Scientist: This site poses a mixed chemical problem. A helical face carries acids and lysines side by side, and next to it lies a strand edge with nonpolar and aromatic side chains. A binder has to match the charges without burying any unpaired, and also offer the greasy part something greasy. The target is the chaperone NapD from Gammaproteobacteria, possibly one domain of it.

Target sequence: MSTGDEYHVASFVALVDHDEVSNVRSHIETLPGGEVHIQSETGKLVFTIEAPTHNHIAKQMDLLKDLQGMLSLAPVYHQYISE

The binder is an antibody Fv, with H: for the heavy chain and L: for the light. Residues are counted straight along each chain, not by an antibody scheme.

Starting binder, the first parent sequence: VH: EVKLQESGGGLVQPGGSLKLSCATSGFTFSDYIMYWVRQTPEKRLEWVAYIGLDGSDTYYPDTVKGRFTISRDNAKNTLYLQMSRLKSEDTAMYYCARLGDDGILDYWGQGTTVTVSS VL: DIVLTQSPSSLSASLGDTITITCHASQNVNNALSWYQQKPGNIPKLLIYKASTLHTGVPSRFSGSGSGTGFTLTISSLQPEDIATYYCQQLGFVATTFGGGTKLEIK

This is the structural model for those sequences.
């Protein structure tokens, strides 16, 4: 890997309207670097996004905040990962 | 050469309002997340606002939430901070800062002073 | 809120000395820890990010180490221009906090 291959990982907690959880989960899992780790019966999702830069993740966060059924979205930590 | 220059500070009474500006040049402004960071008279550094690339995504610490509004005009390469219901504890030097691709505040402006005093 | 506690709050040292400054985070911040230098009358300047990566143009006598909750800034071969206050900073994804600062004087 090149010297510019460091990655960022951010984790998020989302609360999603019960009727929209499957749609929101599917959307997150189709994002480049998106992965859902926990889904509760009440519509809580815990997921991560990894990307080459902070800005890539921030763009995805902006889009997710506007999804139908997204009640709240909170970033909870950030980590740098090197190859 | 990356340049950031704040303006709009001054003396204001408690409960008053000010709007700060940050003029930028030397980089593609719309590609960068921006912060407002303040330094208190006790030399403590505190973030006060975050704004995403197109201006639609904003965040604030609880200390200023509901009182401060960050905005940007990407066509004019300018960042703003609207401050309302100012308190004495808001007295500080206010900096605009650019968040680099590595998740760091790599460039800061020279700052503009806000003094909230009766 | 993540609290960063710097130690010492002030430090006096001689030219040529090697000094260390520590930063303790109240919870795990992984490697997302930066160090800034603020000379008297000036704005903060980034020295180190990602715990140990020197920012462009920073002399190699500056180094950083640590992860998780404990971090150290080391300055070797102190020079007169190193008179400054040093701050650690953590950046979550959005929220960020700074340490209280360490004022370095050269006697």
């Amino acid at each position: 890997m090149s010297t510019g291959d460091e990655y960022h990982v951010a984790s998020f907690v989302a609360l999603v309207d019960h009727d929209e959880v499957s749609n929101v989960r599917s959307h997150i899992e189709t994002l480049p670097g998106g992965e859902v780790h926990i889904q509760s019966e009440t519509g809580k999702l815990v997921f991560t996004i990894e990307a080459p830069t902070h800005n890539h993740i921030a763009k995805q966060m902006d889009l997710l905040k506007d999804l139908q059924g997204m009640l709240s979205l909170a970033p909870v930590y950030h980590q740098y990962i090197s190859e | 050469e990356v340049k950031l220059q704040e303006s709009g500070g001054g003396l204001v009474q408690p409960g008053g309002s000010l709007k700060l500006s940050c003029a930028t040049s030397g980089f593609t402004f719309s590609d960068y997340i921006m912060y407002w960071v303040r330094q208190t008279p006790e030399k403590r550094l505190e973030w006060v606002a975050y704004i995403g690339l197109d201006g639609s995504d904003t965040y604030y610490p609880d200390t200023v939430k509901g009182r401060f509004t960050i905005s940007r005009d990407n066509a004019k390469n300018t960042l703003y901070l609207q401050m309302s219901r100012l308190k004495s504890e808001d007295t500080a030097m206010y900096y605009c800062a650019r968040l680099g691709d590595d998740g760091i505040l790599d460039y800061w402006g020279q700052g503009t002073t806000v003094t909230v005093s009766s | 809120d993540i609290v960063l506690t710097q130690s010492p709050s002030s430090l006096s040292a001689s030219l040529g000395d090697t000094i260390t400054i520590t930063c303790h985070a109240s919870q795990n911040v992984n490697n997302a820890l930066s160090w800034y230098q603020q000379k008297p009358g000036n704005i903060p300047k980034l020295l180190i990010y990602k715990a140990s990566t020197l920012h462009t143009g920073v002399p190699s006598r500056f180094s950083g180490s640590g992860s998780g909750t404990g971090f150290t800034l080391t300055i070797s071969s102190l020079q007169p221009e190193d008179i400054a206050t040093y701050y650690c900073q953590q950046l979550g994804f959005v929220a960020t906090t700074f340490g209280g600062g360490t004022k370095l004087e050269i006697k």

On the target, the helices supply H54, N55, I57, A58, K59, M61, D62, K65 and D66. The strands supply H8, A10, L73, P75, Y77, H78, Q79 and Y80, and loops add E6 and T53. How far can we trust what follows?

Colleague: Only as prediction. The structures are modelled, and every verdict on binding is computed from how well a structure prediction model rated the interface; nothing here is measured. The starting binder doesn't even have a pose the model is sure of, so its contacts can't be described.

Scientist: Then take the first variant, H:D57K/L:N31D. One mutation is in CDR-H2, the other in CDR-L1.

Colleague: It is predicted to bind worse, so the parent sequence stays. Neither it nor the variant has a dependable pose, so no contact explains the drop. H:D57K reverses a charge and L:N31D adds one, but the pair can't tell us which matters.

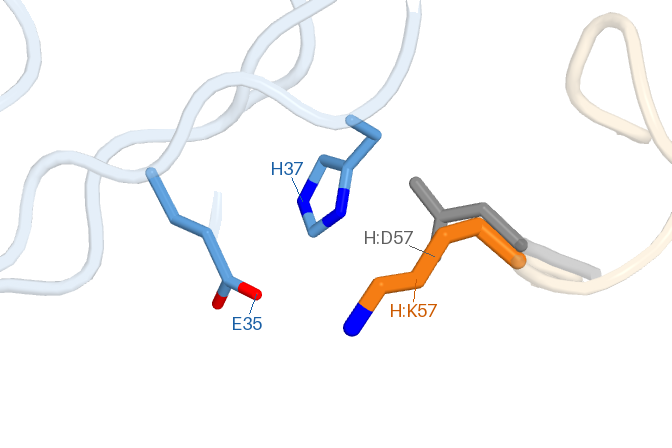
Close-up of H:D57K, with the old binder laid onto the new pose and target E35 and H37 drawn; the old side chain is gray, the new one orange and the target's residues blue. Throughout, dashed lines are the polar contacts of just the one model drawn; a bond that most other predictions lack is treated as absent in the text.

Scientist: What about H:Y59L/H:G103I? That trades an aromatic ring for an aliphatic chain in CDR-H2, and puts a branched side chain on a glycine in CDR-H3.

Colleague: This variant too is predicted to bind worse, and the parent sequence is kept. Again there are no reliable contacts before or after, so the reason stays open.

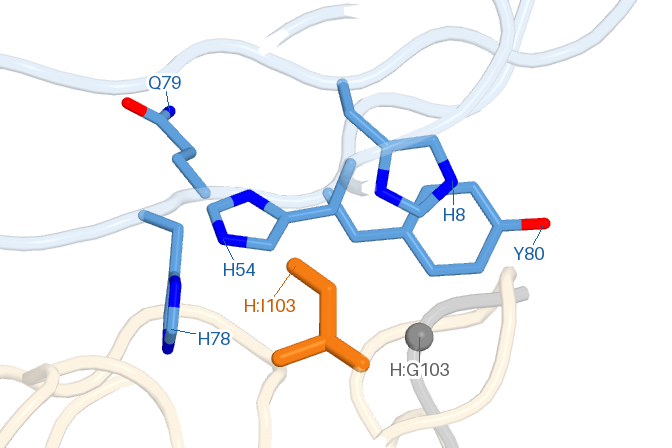
Close-up of H:G103I, with target H8, H54, H78, Q79 and Y80 drawn.

Scientist: Next is H:L99V/H:D102H, both in CDR-H3. One trims a nonpolar side chain, and the other replaces an acid with histidine.

Colleague: The variant is predicted to bind better and becomes the parent sequence. Now there is a pose to read. H:V99 rests against the target's H54. H:H102 hydrogen-bonds to E6 and lies against it, and its backbone hydrogen-bonds to Y80. An aspartate near E6 would probably be repelled, while histidine can pair with it. That is an inference, and the two mutations aren't separated.

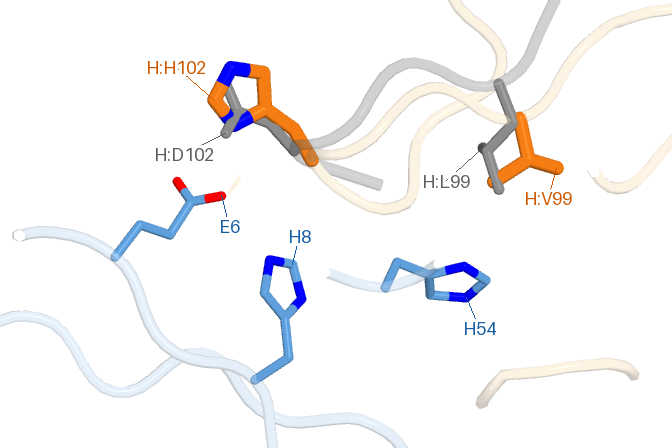
Close-up of H:D102H and H:L99V, with target E6, H8 and H54 drawn.

Scientist: L:F93 sits in CDR-L3. What does L:F93T do?

Colleague: It is predicted to bind much worse, so the mutation is dropped. In the parent sequence, L:F93 is buried among the target's A10, H54, I57, A58, M61, P75 and H78. With threonine, the model no longer settles on a pose. The likely reason is size and polarity: threonine is too small and too polar to fill that largely nonpolar pocket. As a single mutation, this one is easy to assign.

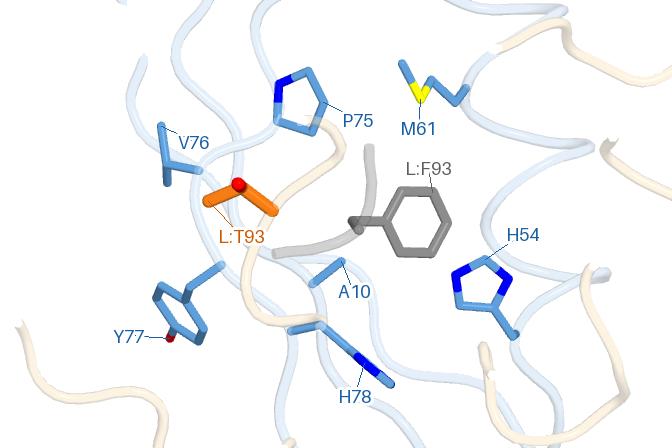
Close-up of L:F93T, with the variant laid onto the earlier design's pose and target A10, H54, M61, P75, V76, Y77 and H78 drawn.

Scientist: And H:D31S/H:D54L, which removes an acid from CDR-H1 and another from CDR-H2?

Colleague: That variant is predicted to bind about as well as the parent sequence, which is retained. H:D31 makes a backbone hydrogen bond to the target's N55, and H:S31 only grazes it. H:D54 sits close to D62, acid near acid; H:L54 lies against D62 and makes a backbone hydrogen bond to it. Meanwhile H:D57 loses its packing on K65. Gains and losses may simply offset each other.

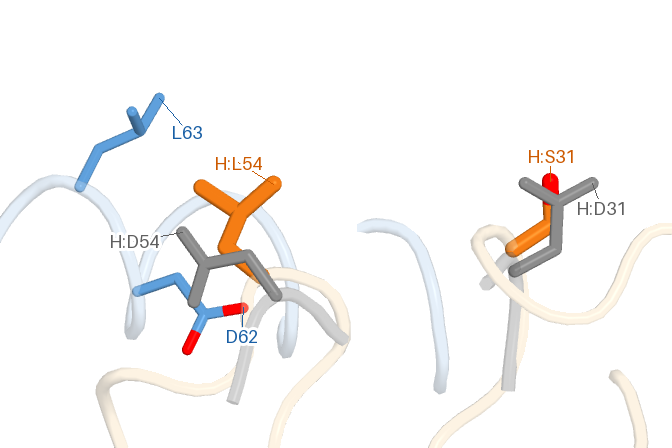
Close-up of H:D54L and H:D31S, with target D62 and L63 drawn.

Scientist: Beside the buried phenylalanine is a glycine, also in CDR-L3. How does L:G92K fare?

Colleague: It is predicted to bind much worse and isn't carried forward. L:G92 makes only light contact with the target's P75, V76, Y77 and H78, and with lysine the confident pose is gone. A long charged side chain probably doesn't fit where hydrogen alone sat against the strand.

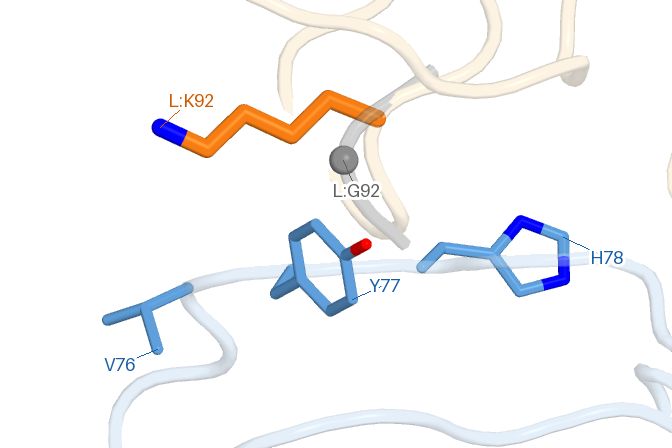
Close-up of L:G92K, with target V76, Y77 and H78 drawn.

Scientist: Back to CDR-H2, with H:D57S alone.

Colleague: This one is predicted to bind better, and H:S57 enters the parent sequence. The aspartate has a salt bridge with the target's K65 but also sits near D62, a like charge. Serine gives up the salt bridge and hydrogen-bonds to D62 instead. Relief of that repulsion probably outweighs the lost pairing. Nearby, H:Y50 gains packing on M61 while H:Y59 loses it, and H:D101 loses a backbone hydrogen bond to H8.

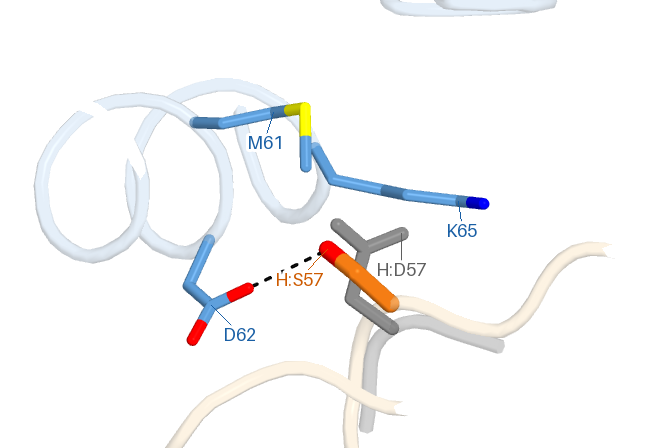
Close-up of H:D57S, with target M61, D62 and K65 drawn.

Scientist: Now H:S57K/L:F93N, a positive charge in CDR-H2 with a polar amide in CDR-L3.

Colleague: The prediction is much worse binding, and the parent sequence is unchanged. H:S57's hydrogen bond to D62 and the whole nonpolar nest around L:F93 vanish with the confident pose. Asparagine, like threonine, is a small polar stand-in for a buried ring, so it is a plausible culprit, but lysine's share is unknown.

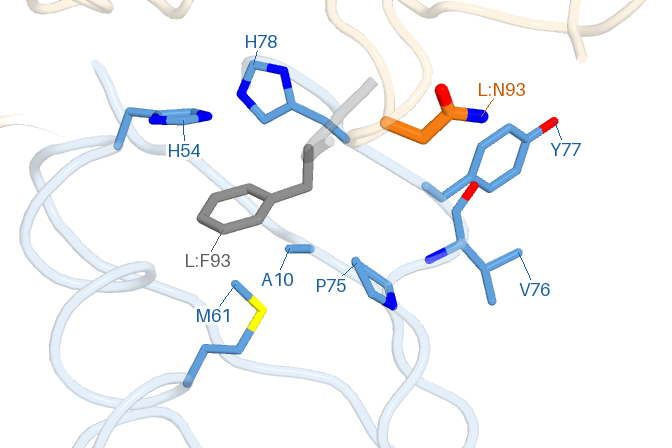
Close-up of L:F93N, with the variant laid onto the earlier design's pose and target A10, H54, M61, P75, V76, Y77 and H78 drawn.

Scientist: H:S57Y/L:G92Y puts a tyrosine at each of two small positions, one per chain.

Colleague: It is predicted to bind much worse, and neither mutation is kept. The parent sequence has H:S57 bonded to D62 and L:G92 just touching H78; the variant has no trustworthy pose. Both positions may be too tight for a large ring, though the pair doesn't show which one does the harm.

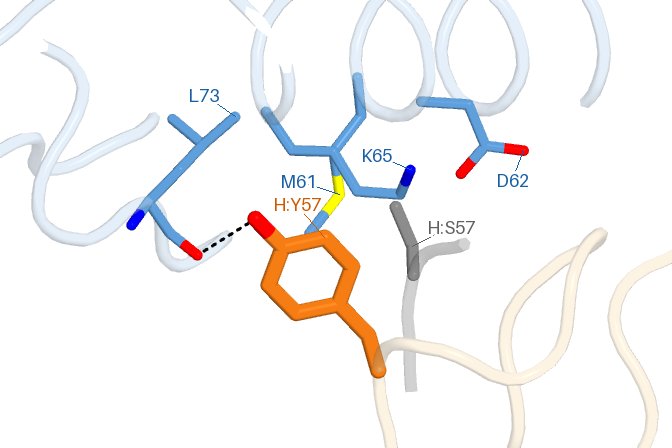
Close-up of H:S57Y, with target M61, D62, K65 and L73 drawn.

Scientist: A smaller, uncharged side chain at the glycine, then: L:G92N.

Colleague: Binding is predicted to be worse, so glycine stays. Yet the contacts look richer. The asparagine side chain hydrogen-bonds to the backbone of the target's Y77 and H78 and packs on Y77, and H:H102 picks up contact with T3. Nothing in that list accounts for the drop, a reminder that more contacts need not mean a better prediction.

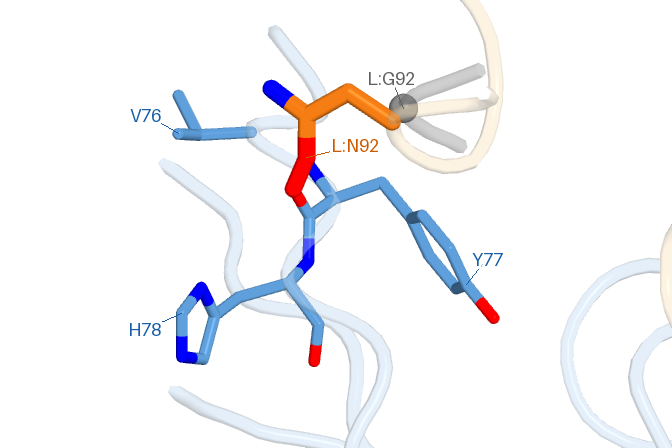
Close-up of L:G92N, with target V76, Y77 and H78 drawn.

Scientist: H:D101G/L:Y49K strips a side chain from CDR-H3 and swaps a framework tyrosine for lysine.

Colleague: That is predicted to bind much worse, and the parent sequence carries on. H:D101 lightly touches E6, H8, T53, H54 and N55, and L:Y49 brushes E6 and Y80. Such slight contacts don't explain so large a fall, and the variant's pose is too uncertain to help.

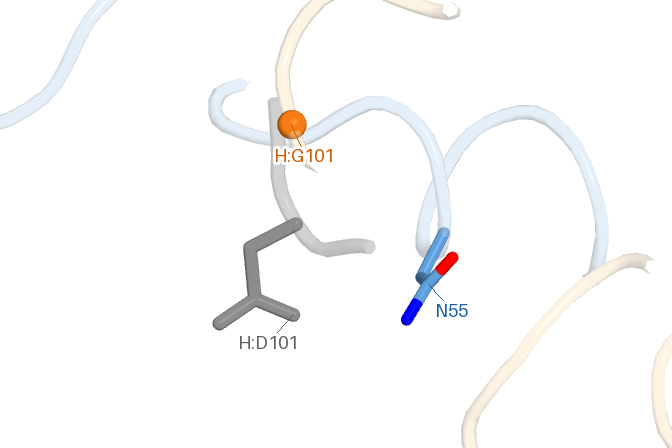
Close-up of H:D101G, with target N55 drawn.

Scientist: What of H:G100R/L:V94T, an arginine in CDR-H3 and a more polar side chain in CDR-L3?

Colleague: The variant is predicted to bind much worse and is set aside. L:T94 still packs on the target's P75, as valine does. H:G100 merely touches N55, and H:R100 finds no steady partner. An unpaired charge is therefore the likelier problem, though the pair leaves it unproven. Contacts elsewhere shift both ways: H:Y59 gains M61 as H:Y50 loses it, and L:N31 loses a hydrogen bond to the backbone of Y80.

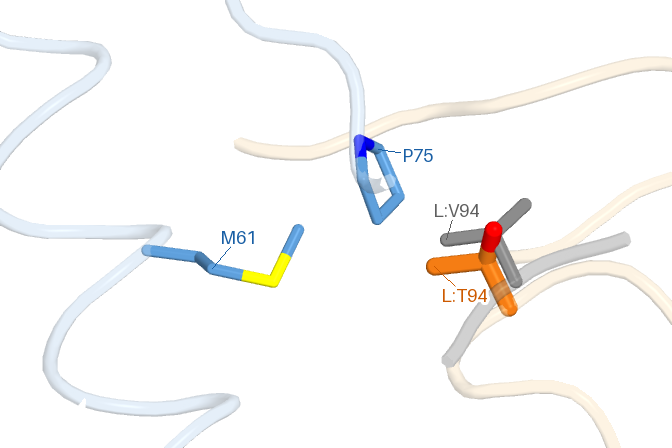
Close-up of L:V94T, with target M61 and P75 drawn.

Scientist: H:S56K places a lysine in CDR-H2, near the helix acids.

Colleague: It is predicted to bind about equally well, so serine is kept for now. H:S56 just touches D62, K65 and D66, whereas H:K56 forms a salt bridge with D66. The charge match is sensible, but a pairing at the solvent-exposed edge often adds little, which may be the case here.

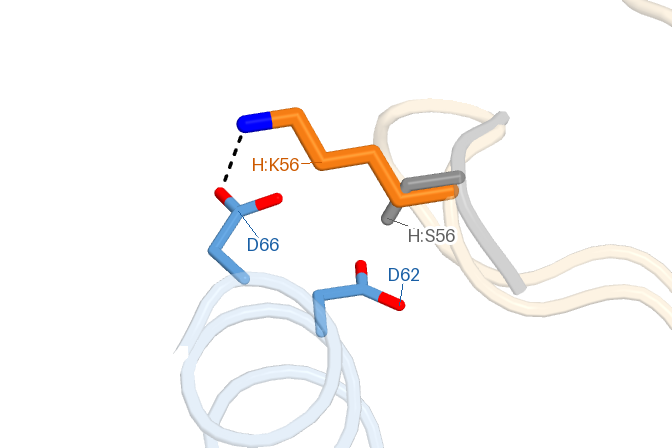
Close-up of H:S56K, with target D62 and D66 drawn.

Scientist: And L:K50Y/L:F93N, in CDR-L2 and CDR-L3?

Colleague: Much worse binding is predicted, and the parent sequence stands. L:K50 has a salt bridge with the target's E6 and packs on Y80; tyrosine can't replace that charge. L:F93 loses its nonpolar surroundings once more. Either loss could hurt, and the confident pose goes with them.

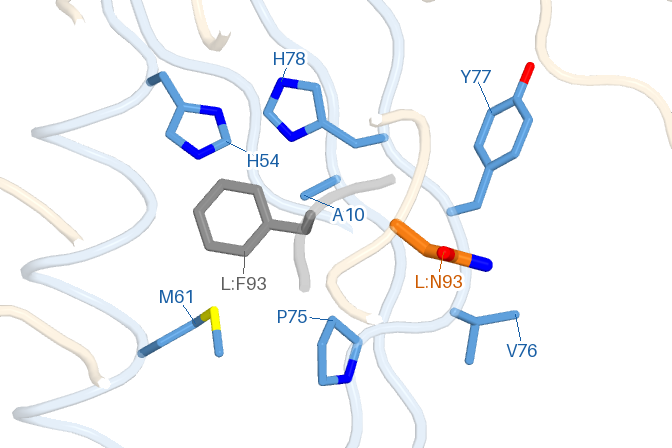
Close-up of L:F93N, with target A10, H54, M61, P75, V76, Y77 and H78 drawn.

Scientist: H:S56K returns, joined by H:G100N in CDR-H3.

Colleague: Together they are predicted to bind better, and both enter the parent sequence. H:K56 again pairs with D66, and H:N100 lightly touches H54 and N55. H:Y59 regains M61, H:D101 regains its backbone hydrogen bond to H8, and L:K50 packs on E6. Since H:S56K alone changes little, the gain seems to need H:G100N, by itself or in combination.

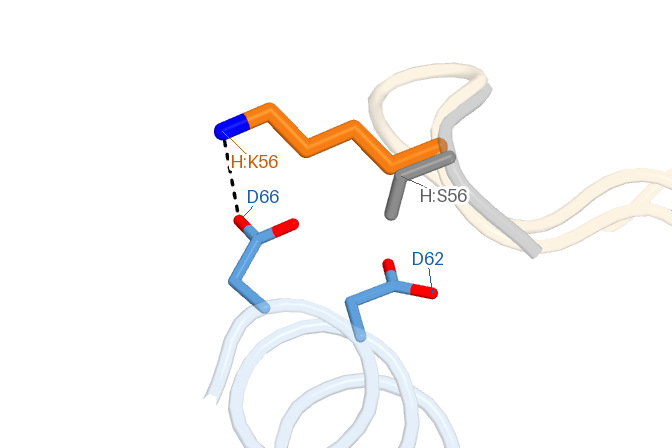
Close-up of H:S56K, with target D62 and D66 drawn.

Scientist: Then H:I33V/L:F93M, which shortens a CDR-H1 side chain and exchanges the buried ring for a flexible thioether.

Colleague: This variant is predicted to bind better, and it is the new parent sequence. L:M93 keeps every neighbor phenylalanine had and adds a backbone hydrogen bond to H54. Methionine is also large and nonpolar, so it suits the same pocket. H:V33 touches A58 more lightly than isoleucine does, while H:L53 now packs there and H:V99 packs on H54. The credit can't be split.

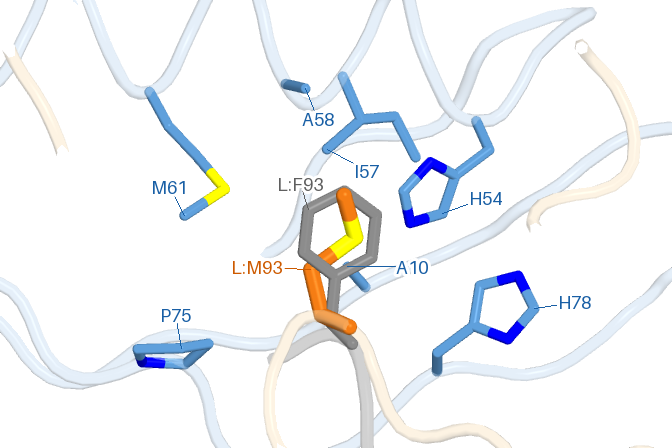
Close-up of L:F93M, with target A10, H54, I57, A58, M61, P75 and H78 drawn.

Scientist: And L:G92N/L:V94T, both in CDR-L3?

Colleague: It is predicted to bind about as well, so the parent sequence remains. L:N92 hydrogen-bonds to the backbone of V76 and Y77, and L:T94 keeps its packing on P75. Against that, L:M93 loses its backbone hydrogen bond to H54. The new polar contacts seem to buy nothing overall.

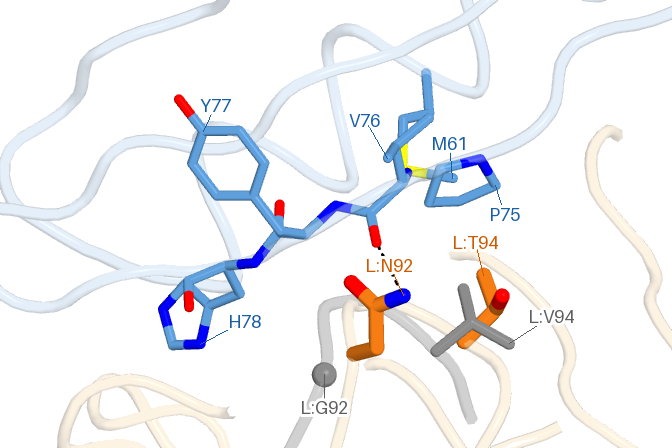
Close-up of L:G92N and L:V94T, with target M61, P75, V76, Y77 and H78 drawn.

Scientist: So which sequence comes out on top?

Colleague: The one carrying H:I33V, H:S56K, H:D57S, H:L99V, H:G100N, H:D102H and L:F93M. It is predicted to bind much better than the starting binder, with a confident modelled interface.

Final binder: VH: EVKLQESGGGLVQPGGSLKLSCATSGFTFSDYVMYWVRQTPEKRLEWVAYIGLDGKSTYYPDTVKGRFTISRDNAKNTLYLQMSRLKSEDTAMYYCARVNDHGILDYWGQGTTVTVSS VL: DIVLTQSPSSLSASLGDTITITCHASQNVNNALSWYQQKPGNIPKLLIYKASTLHTGVPSRFSGSGSGTGFTLTISSLQPEDIATYYCQQLGMVATTFGGGTKLEIK

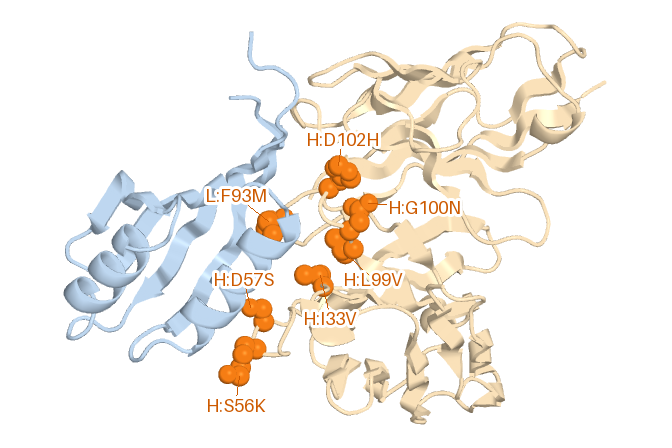
The whole final complex, with the target pale blue, the binder pale orange and the side chains that differ from the start as orange spheres.

Scientist: What does this target want from a binder, then?

Colleague: First, the predictions favor a large nonpolar side chain at L:93, set among the target's A10, I57, A58, M61 and P75. Phenylalanine and methionine both serve. Threonine alone fails badly, and asparagine does in both pairs that include it.

Next to it, L:92 is best left as glycine. Lysine alone is much worse and asparagine alone is worse, though asparagine is neutral alongside L:V94T in the later parent sequence.

Facing the helix acids, H:57 favors a small, uncharged polar residue such as serine, which bonds to D62. Aspartate is poorer there, and lysine and tyrosine appear only in failing pairs. Lysine at H:56 can pair with D66, but shows no clear benefit alone.

Around E6, histidine at H:102 and lysine at L:50 look well matched to the acid, though neither is tested in isolation. At H:100, asparagine belongs to a favorable pair and arginine to a poor one, so avoid a charge without a partner.

In short, the predictions favor filling the nonpolar pocket, answering the acids with hydrogen bonds or positive charge, and keeping bulk away from the glycine by the strand.